Variants of a minibinder against an aegerolysin family protein

The target was an aegerolysin family protein from Gammaproteobacteria.

Target sequence: MQLEIFIMGASEKFYLTIVNDSKTKTLIYKDINFEWGRVESNSYPVAQVPPKTTVQVLVAQGRDNASSGTEGSISYSIYGQNDRWVQASWNVPWAAGVENTCVPSTSDDNQQDNPDGNIVWQAQTPTADGGTTLSVVMKFGYEIEE

Starting binder: SLAELAAFATKVGLSLETLLEIIENFQNSFLVDEGSPEPPYINIPFPVYDEDGNVTTYYLPPPRKRRKKRR

Backbone model:
Amino acid sequence: MQLEIFIMGASEKFYLTIVNDSKTKTLIYKDINFEWGRVESNSYPVAQVPPKTTVQVLVAQGRDNASSGTEGSISYSIYGQNDRWVQASWNVPWAAGVENTCVPSTSDDNQQDNPDGNIVWQAQTPTADGGTTLSVVMKFGYEIEE
Amino acid sequence: SLAELAAFATKVGLSLETLLEIIENFQNSFLVDEGSPEPPYINIPFPVYDEDGNVTTYYLPPPRKRRKKRR
């Protein structure tokens, strides 16, 4: 049986796409932190995600220091409201067969009041698999029905 | 110059203050603390969208250089 062509430099990668479904709020880059890995070579996260747009904001990868997947977090704040933020925390482990994860969070997760009424920040459920790559779409700023 | 950055901020829909904050956040995230006399230049991509909402290109802000301009 022929092996899959993962020997062509297969490496752990994390792709994050943000859907900003808000009509009025722009997300602006706030911070990134890595436990493992780094941003993909020759790239940077995008600086902003305007209202009603869909943007691949990050490609992260593992590092070549023995065995390395990629794990970290990236945050965007709401323009004009620096204390409000959204965050994705990912883990794409190097070990084959171990589940990949991405956990969304927001400054609003534990707030009882919602300053934007029915607008909430919610991420798509990540695809959980044991592969070397995780691609996540997270939607933020969408309206909910009452 | 600040004038160039202010023009860029207007182009991307931000106040100058917020643009400067974004630049600082990128520098804090990606620049090594080397003790260099000037900050290194980094690319900071601002996506540009077509009418269908697809990214077509990226604007890059003018470089922020301090102190050492003529080298």

All structures and outcomes here were predicted computationally, and none was tested by experiment.

The first candidate carried R70→K, and its predicted affinity was essentially unchanged. Position 70 lay in the binder's basic tail, where neither arginine nor lysine made a lasting contact with the target, and the exchange conserved the charge. The starting design remained the current lead.

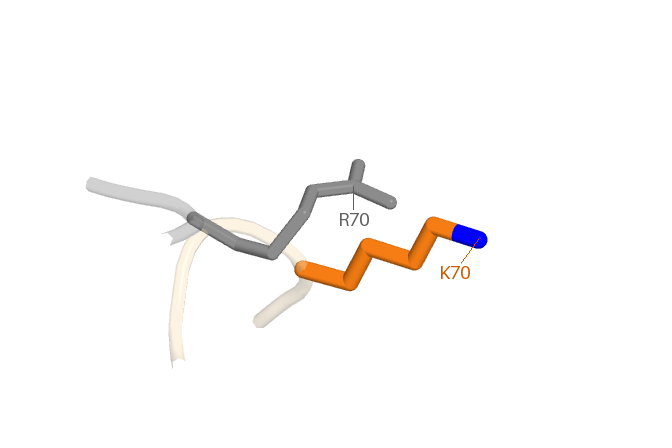
R70→K, with the old binder laid onto the new pose, the old side chain gray and the new one orange; target residues, blue in close-ups, are too distant to appear. Throughout, dashed lines are the polar contacts of just the one model drawn; the discussion ignores those that don't recur across predictions.

S15→M/I42→Y/G53→S was predicted to bind far worse. In the lead, the backbone of loop residue S15 hydrogen-bonded to target Y79, I42 in the first strand rested against target Y44, and G53 in the second strand grazed target T54. The variant could not be placed reliably on the target, so there were no new contacts to interpret, and no single mutation could be blamed.

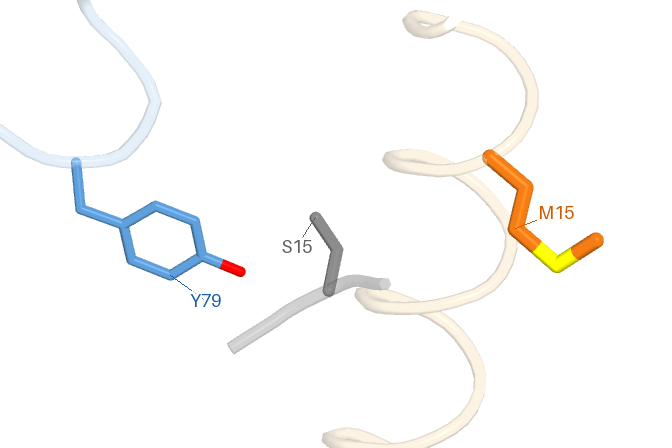
S15→M beside target Y79, with the variant laid onto the earlier design's pose.

With S29→P/F30→I/I44→V, predicted affinity fell steeply, and the binding mode became uncertain. S29, in the binder's second helix, had packed against and hydrogen-bonded to target Y29. The adjacent loop residue F30 had sat among target I32, V39, Y44 and P45, whereas I44 only brushed target A47. Proline lacks a hydroxyl and strains helices, and isoleucine covers less surface than a phenyl ring, so either change may have contributed.

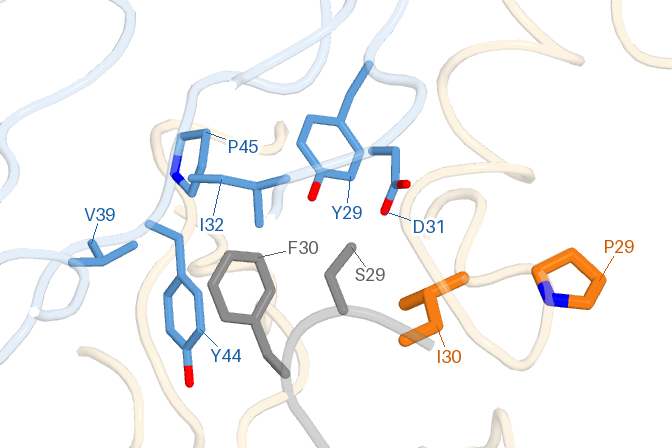
F30→I and S29→P, superposed on the earlier pose, with target Y29, I32, V39, Y44 and P45.

The candidate S15→I/T18→L/S29→V was far inferior by the score. It put hydrophobic side chains in place of small hydroxyl-bearing ones that had met target Y79 (S15), I28 and Y79 (T18, in the second helix) and Y29 (S29). No dependable complex emerged. Valine cannot form a side-chain hydrogen bond to target Y29, a plausible cost, though it was not tested separately.

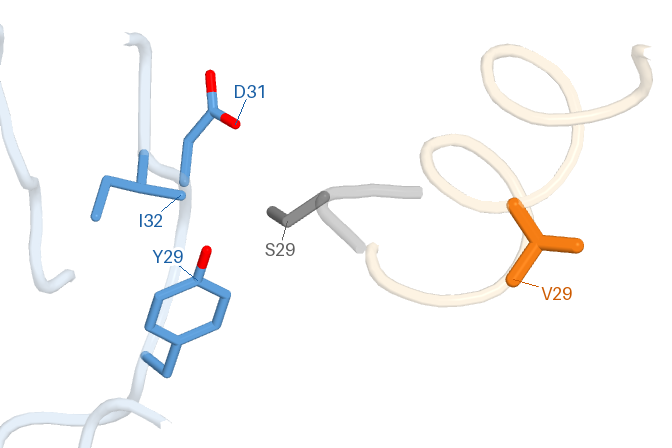
S29→V near target Y29, D31 and I32, with the variant overlaid on the earlier pose.

L14→S, on its own, caused a large decrease in predicted affinity. The leucine, in the loop between the binder's helices, had leaned on target Y79, and with serine there the binder found no well-defined position. A small polar side chain probably could not replace that hydrophobic contact, or any support the leucine gave to the loop itself.

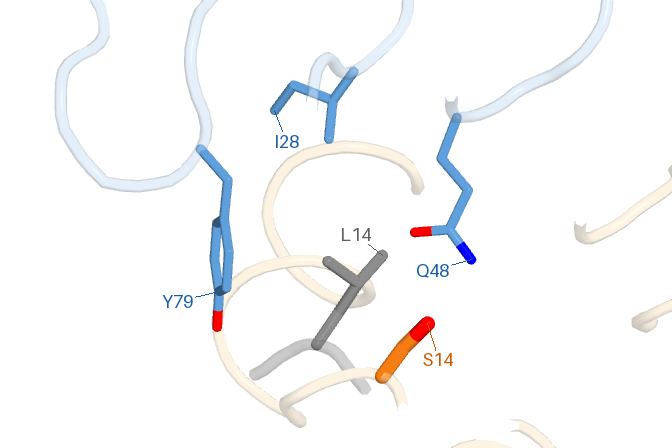
L14→S on the earlier design's pose, with target I28, Q48 and Y79.

Next came L14→R/E21→Y/V55→R, which was predicted to bind much worse and gave no trustworthy pose. Charged side chains replaced both L14, against target Y79, and the binder's second-strand V55, against the target's own V55. E21, in the second helix, had only skimmed target N82. The result agreed with a need for a nonpolar residue at 14, although the accompanying mutations could also have mattered.

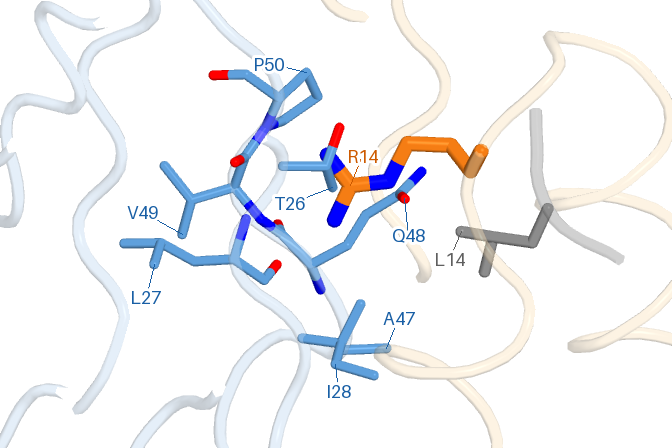
L14→R, superposed on the earlier pose, near target residues including I28, A47, Q48 and P50.

F46→M left the design far inferior to the current lead by the score. F46, in the binder's first strand, had lain against target A47 and Q48, and the methionine variant could not be positioned with confidence. Since methionine is also hydrophobic, the bulk or rigidity of the ring probably counted for something beyond its greasiness.

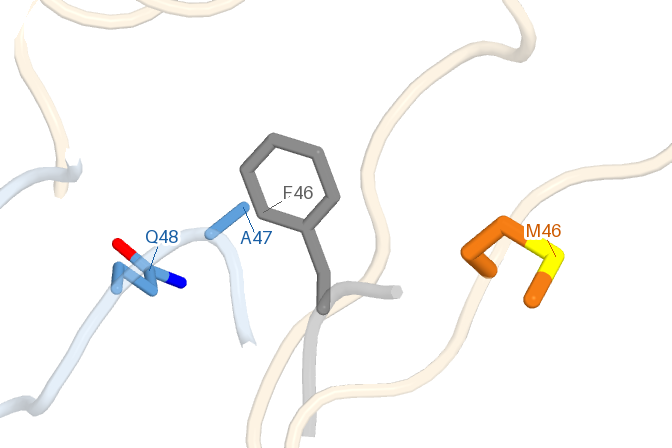
F46→M with target A47 and Q48, the variant laid onto the earlier pose.

Predicted affinity decreased with F26→V. From the second helix, the phenylalanine had reached target Y29, P45 and A47. Valine kept target Y29 and met Y44 but gave up P45 and A47, suggesting that it was too short to span this patch. Elsewhere, binder N43 left target Y44, and binder P47 gained a backbone hydrogen bond to target Q48. The starting design was still the lead.

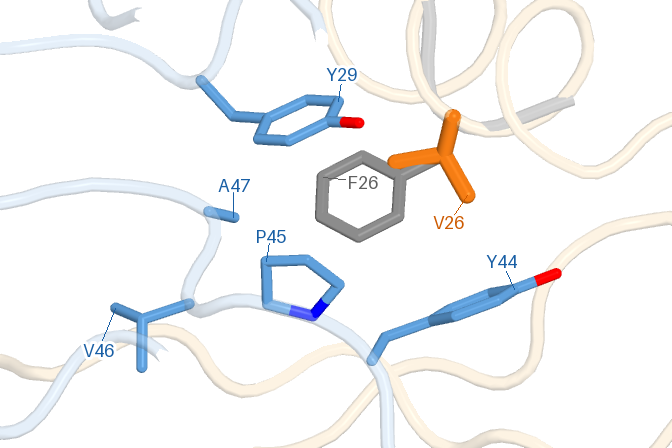
F26→V among target Y29, Y44, P45, V46 and A47.

T10→E/Y41→P/P62→L was predicted to bind far better, and all three mutations were carried forward. They lay in the first helix, a loop and the second strand, respectively, and none touched the target consistently before or after. The interface shifted elsewhere: binder P47 gained packing against target V55 and a backbone hydrogen bond to target Q48, while binder N43 lost target Y44. That hydrogen bond had also appeared with F26→V, so it was hardly a sufficient explanation. An indirect effect, such as proline stiffening the approach to the first strand, was possible, but the credit could not be assigned.

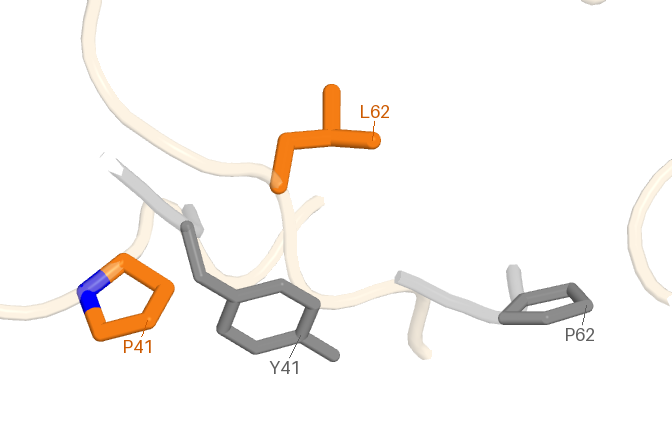
Y41→P and P62→L, with no target residue near enough to draw.

Y59→N scored about level with the new lead and was not kept. Neither side chain at this second-strand position engaged the target steadily, which was probably why a large aromatic could give way to a small amide at no evident cost.

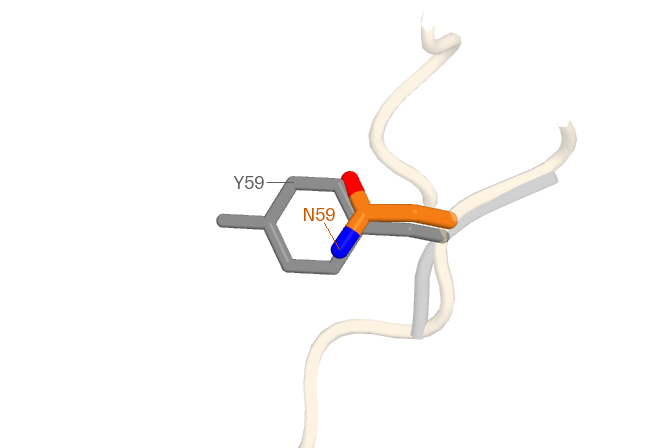
Y59→N, with no target residue within drawing range.

For T18→K/I22→S/P45→A, the predicted affinity dropped sharply, and no reliable arrangement of the complex was found. T18 and I22 had together covered target I28 from the second helix, with T18 also touching target Y79. Binder P45 had nestled against target Y44, P45 and V46 and shared a main-chain hydrogen bond with target A47. Polar groups around target I28 or a looser first strand might each have been responsible.

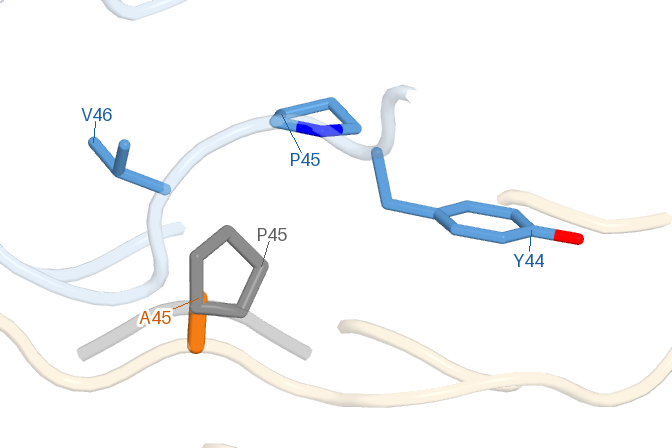
Binder P45→A, overlaid on the earlier pose, facing target Y44, P45 and V46.

S15→E/F30→L/F46→L proved much inferior by the score. E15 lost the backbone hydrogen bond to target Y79 and scarcely reached that residue. Nearby, binder L14 also came away from Y79, and binder V12 lost its backbone hydrogen bond to target Q48. L30 held target I32 and Y44 but not V39 or P45, while L46 still met target A47 and Q48. A new contact between binder S29 and target D31 evidently did not compensate. The losses pointed to the loop between the helices and to position 30, without clearing L46.

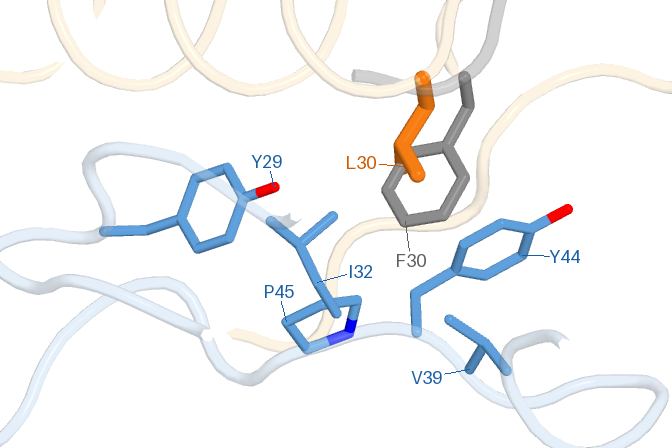
F30→L with target Y29, I32, V39, Y44 and P45.

The candidate with F30→Y/I42→Q/P47→W was predicted to bind worse. Y30 lost the phenylalanine's packing and only grazed target I32 and F34, perhaps because its hydroxyl was poorly accommodated. Other contacts grew: Q42 lay along target N42, S43 and Y44 and hydrogen-bonded to the S43 backbone, binder F26 reached target Y44, and binder L31 made both packing and a main-chain hydrogen bond with target V39. In the first strand, W47 retained target V46 and V55 and the backbone bond to Q48, but no longer packed against Q48. The added contacts apparently failed to offset those surrendered.

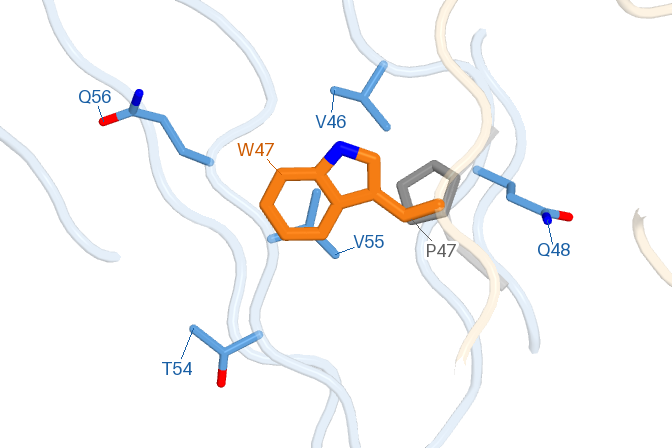
P47→W near target V46, Q48, T54, V55 and Q56.

E10→K/T57→I/R70→H made no appreciable difference to predicted affinity, and the lead was retained. These positions, in the first helix, second strand and tail, had no persistent target contact in either design. Tolerance of a charge reversal at 10 suggested that the glutamate's negative charge was not essential to the earlier gain.

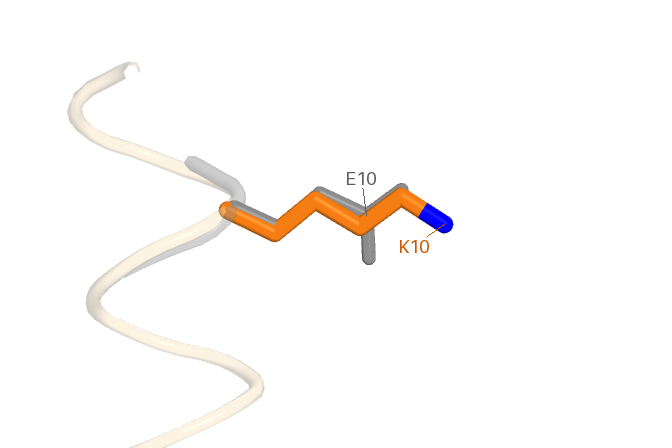
E10→K, with no target residue close enough to show.

I42→L was inferior to the current lead by the score. Isoleucine had packed against target Y44, whereas leucine made only glancing contact with target N42 and Y44, and farther off binder T18 lost target I28. The two side chains are isomers, so the difference probably lay in shape: beta-branched isoleucine suits a strand and may have presented a better surface to the tyrosine.

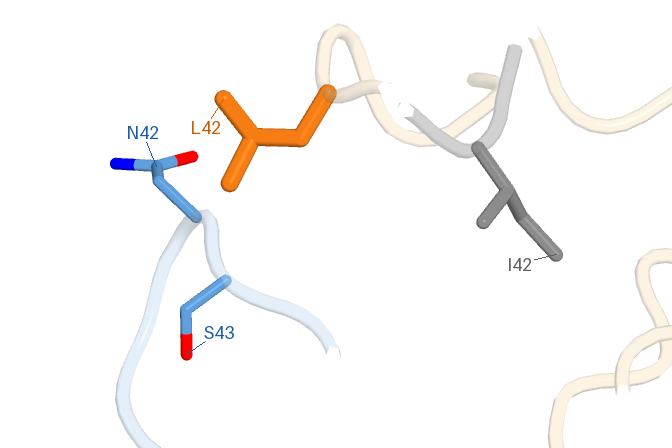
I42→L near target N42 and S43, with the old binder laid onto the new pose.

With L62→V, predicted affinity increased, and this candidate became the current lead. Neither residue at 62 made a stable target contact. However, binder Y49 gained a hydrogen bond to the backbone of target T54 and packed against target V55, which binder P47 relinquished. Valine favors strands more than leucine does, and the original proline favors them least, so a better-ordered second strand may have adjusted the first. The contacts alone did not establish that link.

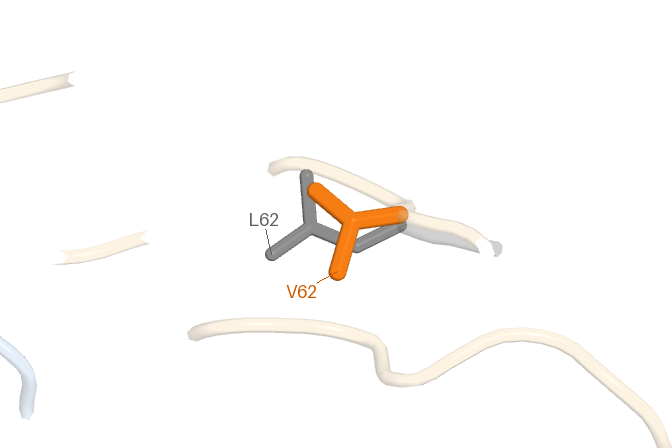
L62→V, with no target residue close enough to be drawn.

S15→T/E21→Q/F30→W was predicted to bind about as well as the lead and was not adopted. W30 reproduced the phenylalanine's contacts with target I32, V39, Y44 and P45. T15 lost the backbone hydrogen bond to target Y79, keeping only a faint contact, and Q21 lost the hydrogen bond that E21 made to target N82 in the lead. Either these bonds mattered little or the larger ring made up for them.

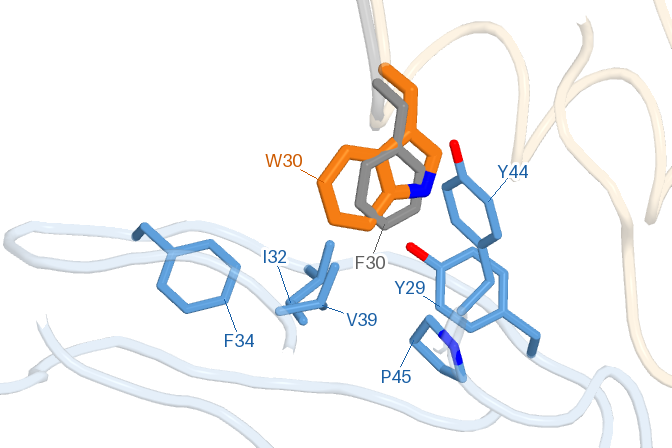
F30→W among target Y29, I32, F34, V39, Y44 and P45.

The best design overall carried T10→E/Y41→P/P62→V relative to the start. It was far superior to the starting binder by the score, and its interface was modelled with confidence.

Final binder: SLAELAAFAEKVGLSLETLLEIIENFQNSFLVDEGSPEPPPINIPFPVYDEDGNVTTYYLPVPRKRRKKRR

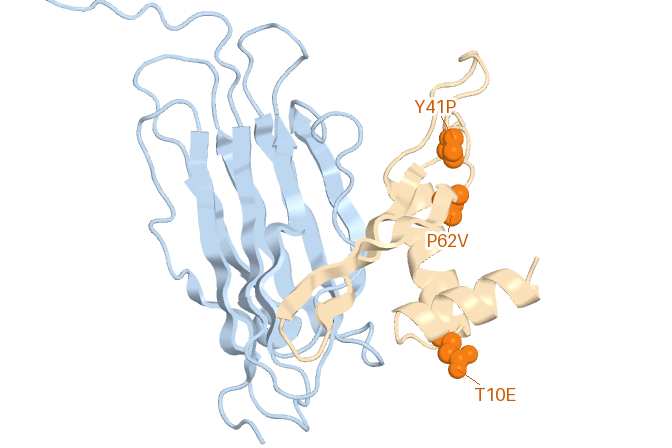
The whole final complex, with the target pale blue, the binder pale orange and the side chains that differ from the start as orange spheres.

Taken together, the predictions favored a binder that set a helix against target I28 and Y29 and a strand along target Y44 to Q48. On the helix, this meant T18 and I22 over target I28, polar N25 and S29 hydrogen-bonding to target Y29, and a large ring at 26. On the strand, it meant isoleucine at 42, P45 with its main-chain bond to target A47, phenylalanine at 46, and P47 and Y49 bonding to target Q48 and T54, respectively. At binder position 30, phenylalanine or tryptophan covered the patch formed by target I32, V39, Y44 and P45. Isoleucine, leucine and tyrosine there appeared only in inferior candidates, though always alongside other mutations.

The clearest things to avoid in the binder, each predicted to weaken binding on its own, were serine for L14, valine for F26, leucine for I42 and methionine for F46. L14 was no longer among the final contacts, so its role may have been partly structural. Positions 10, 57, 59 and 70 tolerated the changes tried. The predicted gains came from residues outside the interface, favoring a design that kept its contact side chains and supported them from a distance, with strand-forming valine at 62 and possibly proline at 41.